The target was a ComF family protein from Paenibacillus.

Target sequence: MREWLAAYKYRGQETLAPMLARMMGQAYKLLASELAATSSSSRPWRIDAVTCVPLSSQRLAERGFNQAELLASGAAAAAKAPLIAMLERTRNTEKMSLKGRGQRLHSMQGVFRTLPQTEEVLLSVLHKRSNRDSSRKGARLRLLLVDDIYTTGSTVGYCSEAILDTCREAGIPAEIYCLTWARS

Starting minibinder sequence: MLHIIFGPDDDDDDDDGPRPNLEIEEDSPGRIRIRLRSGGEEEWVEASSPEEADRAFRRAVERIRRALRRRR

Folding the sequences together gives this model.
């Protein structure tokens, strides 16, 4: 597992990507089954939309693809839910210069932000869900965030915070679930 | 060891109540063991190639999912 995950990450192997995406889809199915088993017994547990941790434009140019997006496509297919780009990495170091380096935890909050269209797209997802199933009207929007290899815990946290901040500002009740590979 | 982590927690899977838990470990050089634990169910699979790992993982997930459905 470690050897071919390393080959995927460092070498961009197209033949491994479909298998890893399928494995992420299976992991999603297990997540959904576990949550359904522990929640209301009458309704299946469902994610409403899938997104992924963004790659910097520099790394995207170097690799030619976002590895997290490929894995997220597998989860989205399994969930039968749309894969939506919601985030970008910022190049803004303004928060670091204004606050100095003594507030390092707080200074990392500005590394990610939602895309300009994220609010409108999420409102559309919410409205479409409500039209298909009025019994879910008012229920939190369930978002799945996917990352490829999780080297620190803070990246997923900052991405989640950025999305949830946008949702709060828009009056969208939302919750985020994460699906990622982690090394030990 | 590679883990799949669910939920808003960052890099540790030991503290936030019931979650699906997937552990992947190398038992010996070139041999991979996959432990799946969910809802009181456990599956162990072994694989020596990515294709074998993919098939074994899928079967183990489906066995656990069937067990969880029977309990509902």
């Amino acid at each position: 597992m470690r050897e071919w995950l390393a080959a995927y990450k460092y070498r961009g192997q197209e033949t491994l990507a479909p298998m890893l995406a399928r494995m992420m889809g299976q992991a999603y199915k297990l997540l959904a089954s576990e949550l359904a088993a522990t929640s209301s017994s009458s309704r299946p547990w469902r994610i409403d939309a899938v997104t992924c941790v963004p790659l910097s434009s520099q790394r995207l140019a170097e690799r030619g693809f976002n590895q997290a997006e490929l894995l997220a496509s597998g989860a989205a297919a399994a969930a039968k839910a749309p894969l939506i780009a919601m985030l970008e990495r910022t190049r803004n170091t303004e928060k670091m210069s204004l606050k100095g380096r003594g507030q390092r935890l707080h200074s990392m909050q500005g590394v990610f932000r939602t895309l300009p269209q994220t609010e409108e797209v999420l409102l559309s997802v919410l409205h479409k869900r409500s039209n298909r199933d009025s019994s879910r009207k008012g229920a939190r929007l369930r978002l799945l965030l996917v990352d490829d290899i999780y080297t620190t815990g803070s990246t997923v946290g900052y991405c989640s915070e950025a999305i949830l901040d946008t949702c709060r500002e828009a009056g969208i009740p939302a919750e985020i679930y994460c699906l990622t590979w982690a090394r030990s | 060891m590679l883990h799949i982590i669910f939920g808003p927690d960052d890099d540790d899977d030991d503290d936030d109540g019931p979650r699906p838990n997937l552990e992947i470990e190398e038992d010996s050089p070139g041999r991979i063991r996959i432990r799946l634990r969910s809802g009181g169910e456990e599956e162990w699979v072994e694989a020596s190639s990515p294709e074998e790992a993919d098939r074994a993982f899928r079967r183990a997930v489906e066995r656990i999912r069937r067990a969880l459905r029977r309990r509902r």

All structures and changes in binding described here were computed by a model, not measured.

The first candidate, Ser38→Asp + Phe57→Arg, was predicted to bind worse than its parent, the starting design. Binder Ser38 had touched target Leu30 and hydrogen-bonded to Glu34, while Phe57, on the binder helix, lay against target Met23 and Gln26. The candidate could not be placed reliably. An acid beside Glu34 and a charge on a greasy patch were both plausible culprits.

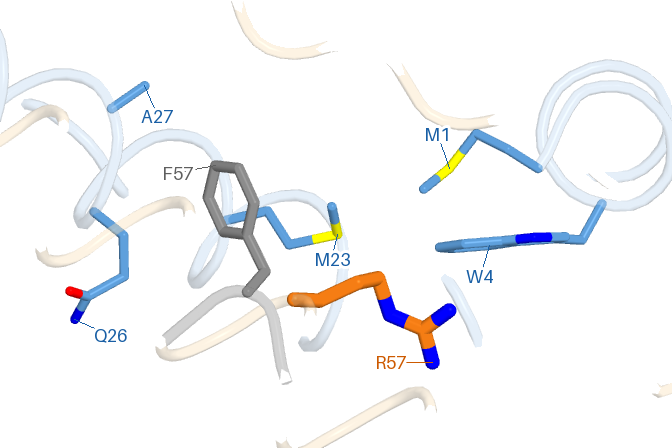
Phe57→Arg laid onto the parent's pose near target Met23, Gln26 and Ala27, with the old side chain gray, the new one orange and target residues blue. Dashes in these pictures mark polar contacts in a single prediction; the text goes by what most predictions agree on, which may be fewer bonds.

Leu2→Val + Arg58→Ala seemed inconsequential for predicted binding. On the binder's first strand, Leu2 had contacted target Leu5, Trp181 and Arg183; the pose shifted, and valine met Leu179 instead. Binder Ala58 kept the contact with target Gln26 while removing a positive charge near Arg22. Any relief of repulsion brought no net gain, and the parent stayed.

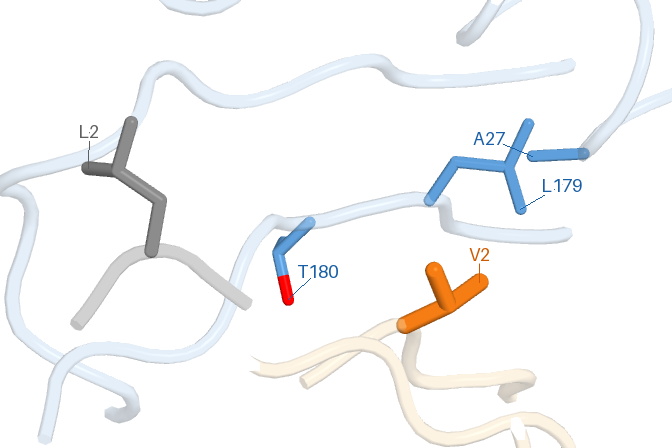
Leu2→Val, with the old binder laid onto the new pose, near target Ala27, Leu179 and Thr180.

According to the model, Arg31→Asp + Arg58→Glu left binding essentially unaffected. Binder position 31 had no stable target contact either way. Glu58 still rested on target Gln26 and formed no salt bridge with Arg22. Binder His3 and Ile5 lost their backbone hydrogen bonds to target Ala182 and Thr180, so the contacts did not readily explain the tie. Neither edit was kept.

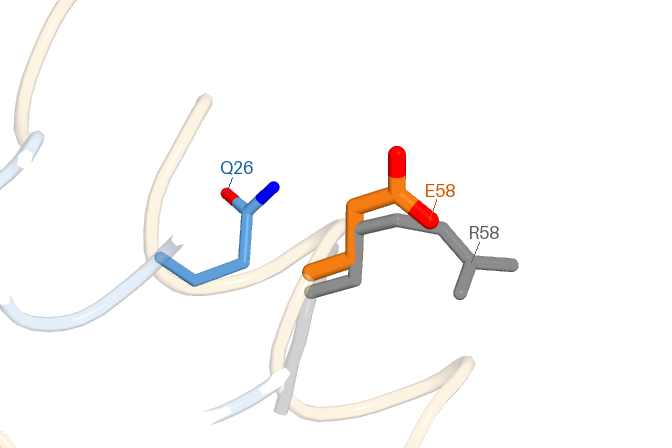
Arg58→Glu beside target Gln26.

Once Met1→Phe + Val61→Asn was made, the predicted interaction was undermined. Binder Met1 had paired with target Ser184 through its backbone, and Val61 on the helix had touched target Gln26. No dependable pose emerged. A bulky ring might have disturbed the end of the strand, or asparagine, polar and a poor helix former, might have unsettled the helix.

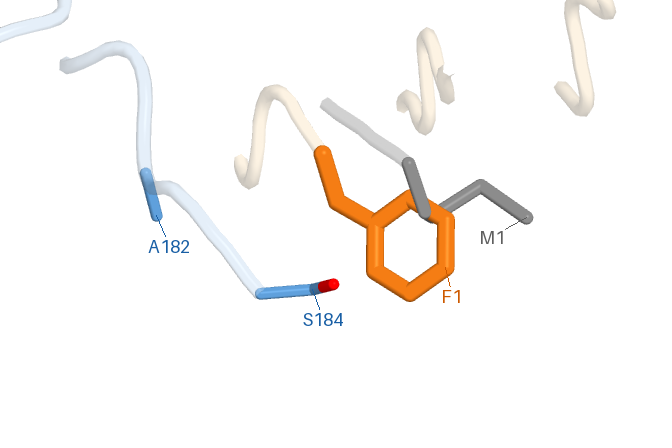
Met1→Phe near target Ala182 and Ser184.

Predicted affinity after Ile24→Asn + Arg65→Gln stood below that of the parent. Ile24, on the binder's second strand, had lain against target Met1 and Trp181. Binder Arg65 had contacted target Lys29 and Leu30 and hydrogen-bonded to Ser33. The new pose was uncertain, but losing hydrophobic packing or arginine's reach may have outweighed any benefit of removing a like charge near Lys29.

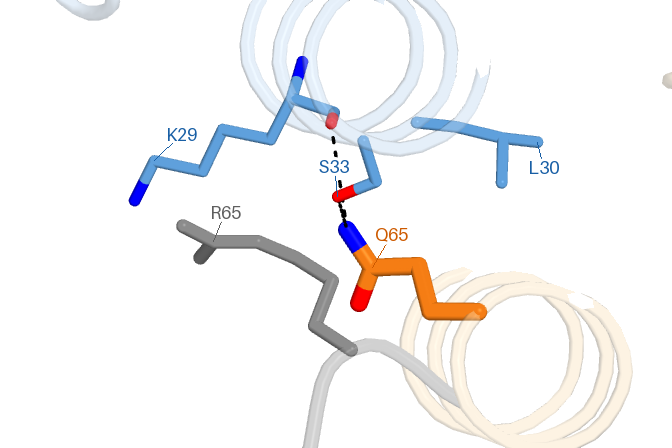
Arg65→Gln near target Lys29, Leu30 and Ser33.

The computed outcome of Phe6→Tyr + Arg65→Tyr was a loss. Binder Phe6 had nestled against target Leu31 and Leu179, where an added hydroxyl might lack a partner. A rigid ring at binder position 65 might also have failed to reproduce arginine's bond to target Ser33. Without a trustworthy pose, neither edit could be singled out.

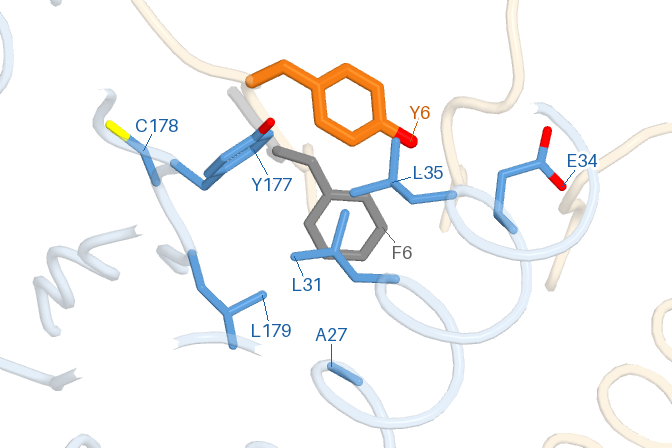
Phe6→Tyr laid onto the parent's pose among target Leu31, Leu35, Tyr177 and Leu179.

Set against the parent, Asp9→Ala + Asp54→Glu was predicted to bind better. In a binder loop, Asp9 had made no lasting contact, whereas alanine lay against target Ile176 and formed a backbone hydrogen bond with it, extending the pairing along the first strand. Binder Glu54 retained aspartate's salt bridge to target Arg22 and contact with Met19, and its longer chain added packing on Arg22 and Met23. Either edit could have supplied the gain, and both went into the new parent.

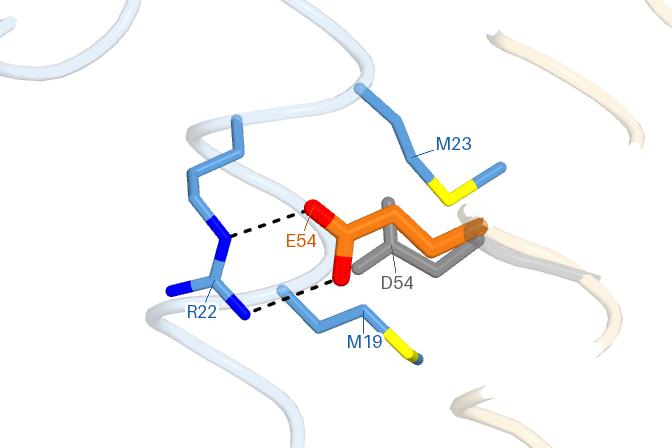
Asp54→Glu with target Met19, Arg22 and Met23.

Placed in that parent, Ile4→Phe + Phe6→Leu appeared unfavorable to modelled binding. Binder Phe4 kept target Ala27 and Trp181 and added Met24. Binder Leu6 held on to target Leu31 and Leu179 but exchanged Trp45 and Tyr177 for Tyr28, Ala32 and Leu35. Meanwhile, binder His3 and Ile5 lost their packing on target Ala182, as did binder Ile24 on target Trp181. The strand may have seated less well overall, and the pair was dropped.

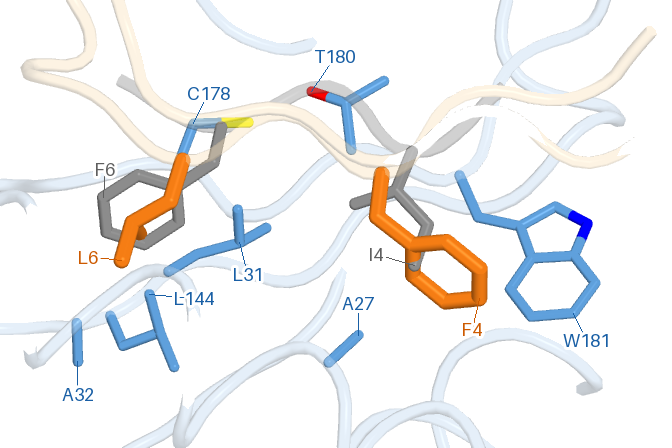
Ile4→Phe + Phe6→Leu among target Ala27, Leu31, Ala32 and Trp181.

According to the model, Ile32→Leu + Glu54→Arg decreased binding sharply. Binder Ile32 had rested on target Trp4, and Glu54 had formed the salt bridge with target Arg22. No reliable placement was found. Turning that attraction into repulsion between arginines was the likeliest cause, though the reshaped side chain at position 32 could have contributed.

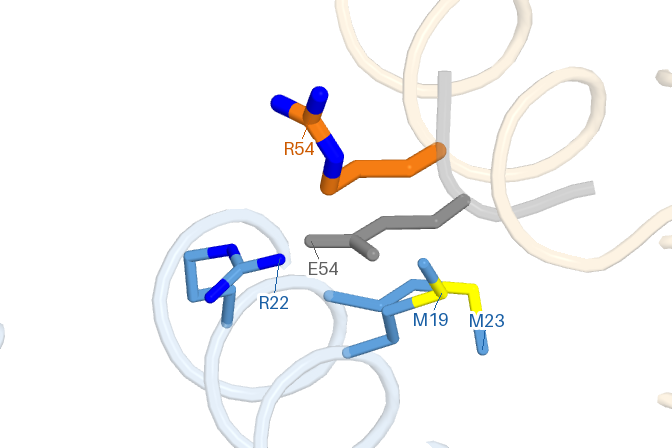
Glu54→Arg with target Met19, Arg22 and Met23.

With Ser38→Thr + Leu68→Val in place, the computed interaction weakened. Binder Thr38 still touched target Leu30 but lacked serine's hydrogen bond to Glu34, and the shorter Val68 no longer reached that glutamate. Binder Arg65 also lost its bond to target Ser33. Together, the edits seemed to loosen the hold on this end of the target helix with little packing in return.

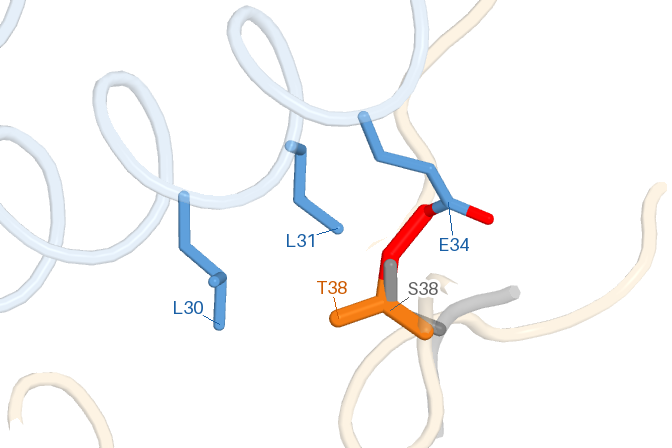
Ser38→Thr near target Leu30, Leu31 and Glu34.

Expected affinity after Glu26→Asp + Pro50→Ala fell below the parent's. Binder position 26 only grazed the target with either acid. Pro50, on the binder helix, had fitted against target Trp4, Leu16 and Met19, and alanine kept only Met19. That pointed to the missing proline ring, although the edit was not tested alone.

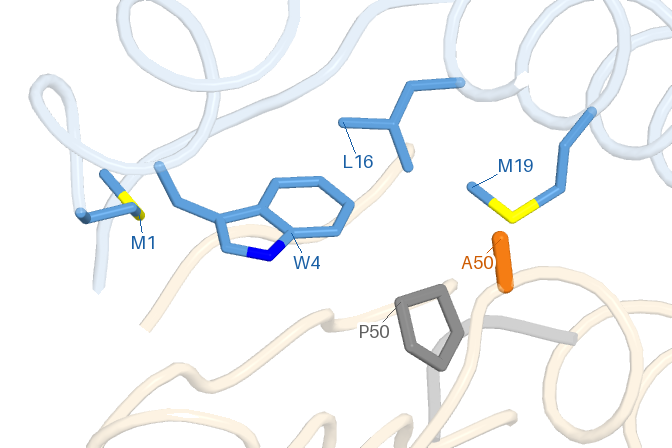
Pro50→Ala near target Trp4, Leu16 and Met19.

The predicted result of Met1→Ser + Pro20→Val was a large improvement. Binder Ser1 preserved the backbone pairing with target Ser184 and added a side-chain hydrogen bond to it. On the second strand, binder Val20 covered target Leu30 as well as the Leu31 that proline had touched; valine also generally suits a strand better. Binder Ile4 gained target Met24, and Phe6 gained target Ala27 and Tyr28, while some packing on target Ala182 and Arg183 disappeared. The sheet may have settled more closely against the target helix. Both edits were carried forward.

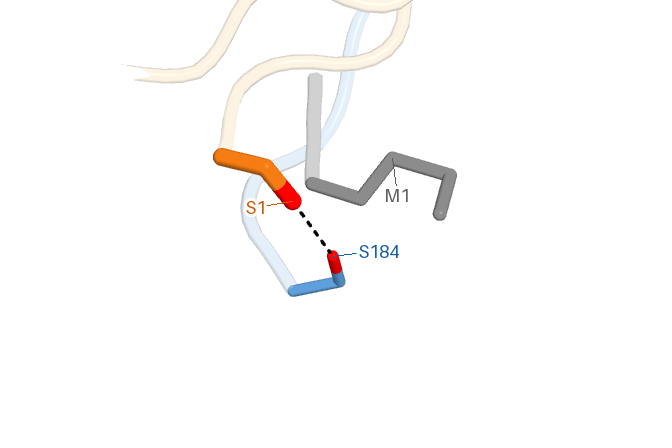
Met1→Ser beside target Ser184.

Compared with this new parent, Ile4→Phe + Ser38→Phe came out better in the prediction. Binder Phe4 kept target Met24 and Trp181 and traded Leu179 for Leu71. Binder Phe38 gave up the hydrogen bond to target Glu34 but spread across Leu30, Leu31 and Glu34. Binder Arg19 and Gly39 also lost backbone bonds to that glutamate, so added nonpolar packing apparently outweighed the polar losses. Phe4 had earlier belonged to a losing pair, suggesting that its surroundings or its partner edit mattered. This candidate became the parent.

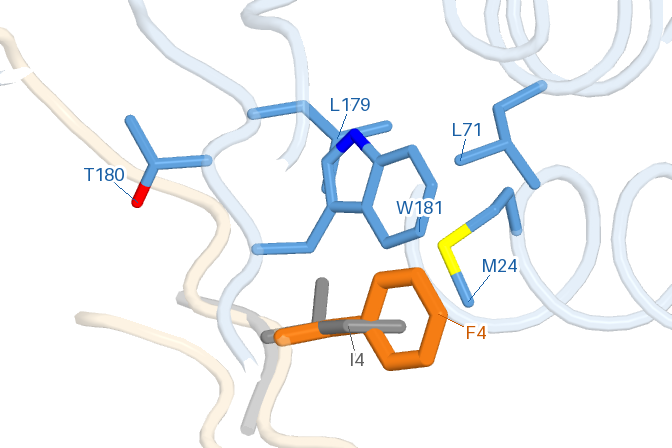
Ile4→Phe among target Met24, Leu71, Leu179 and Trp181.

Ile5→Leu + Ile34→Met seemed to make no real difference to predicted binding. Binder position 5 held target Thr180 through its backbone, which leucine did equally well, and position 34 merely brushed target Met23 before and after. The parent was retained.

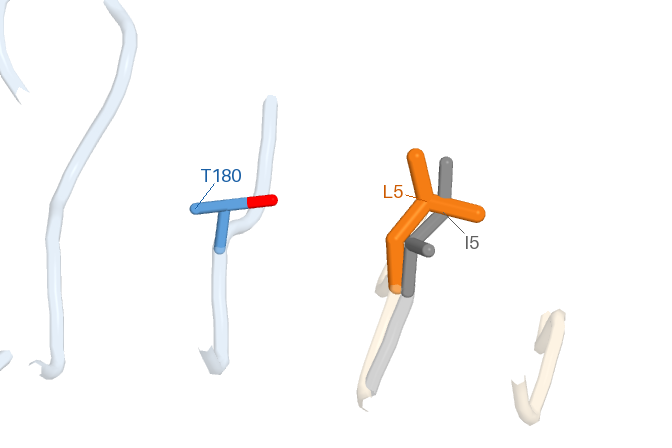
Ile5→Leu beside target Thr180.

In the model, Ile5→Tyr + Phe6→Leu left binding about where it was. Binder Tyr5 kept the backbone bond to target Thr180 and added packing on Cys178. Binder Leu6 retained target Ala27, Tyr28, Leu31 and Leu179 but no longer reached Ala75 or Leu144, and binder Phe4 lost target Leu71. Gains and losses may have cancelled, and the edits were not kept.

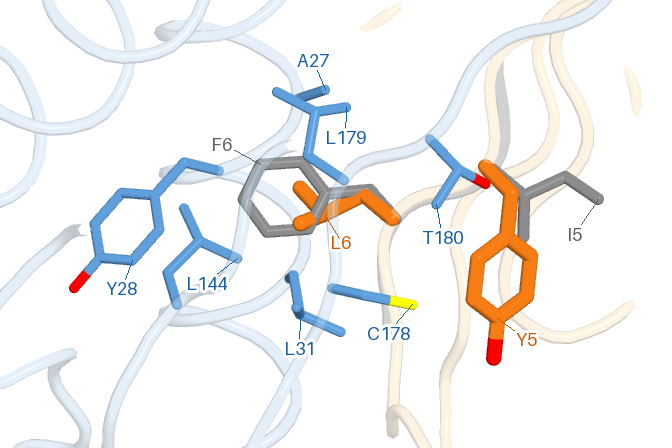
Ile5→Tyr + Phe6→Leu among target Tyr28, Leu31, Leu144, Cys178 and Thr180.

The best design therefore carried Met1→Ser + Ile4→Phe + Asp9→Ala + Pro20→Val + Ser38→Phe + Asp54→Glu. It was predicted to bind far better than the start, with a confidently modelled interface.

Final sequence: SLHFIFGPADDDDDDDGPRVNLEIEEDSPGRIRIRLRFGGEEEWVEASSPEEAERAFRRAVERIRRALRRRR

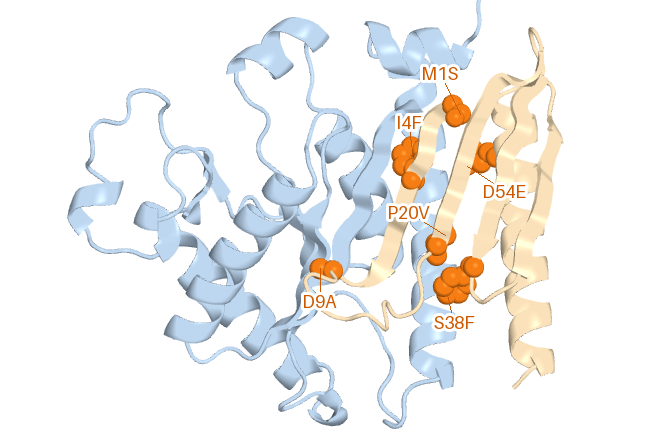
The final complex, with the target pale blue, the binder pale orange and side chains that differ from the start as orange spheres.

Since edits came in pairs, preferences at single positions remained inferences. The predictions favored a binder strand whose backbone paired, through positions 1, 3, 5, 7 and 9, with target Ser184, Ala182, Thr180, Cys178 and Ile176. Small serine and alanine suited its ends, and position 5 tolerated other side chains. Binder Leu2, Phe4 and Phe6 filled the hydrophobic surface between the target's strand and helices, while Val20 and Phe38 covered target Leu30 and Leu31. On the binder helix, the predictions favored proline at 50 against target Trp4, Leu16 and Met19, glutamate at 54 facing target Arg22, hydrophobic residues at 57, 61 and 68, and arginine at 65 reaching target Ser33. They disfavored candidates that put a positive charge at binder position 54 or an acid at 38, made hydrophobic contacts polar, or trimmed the side chains at 50 and 68.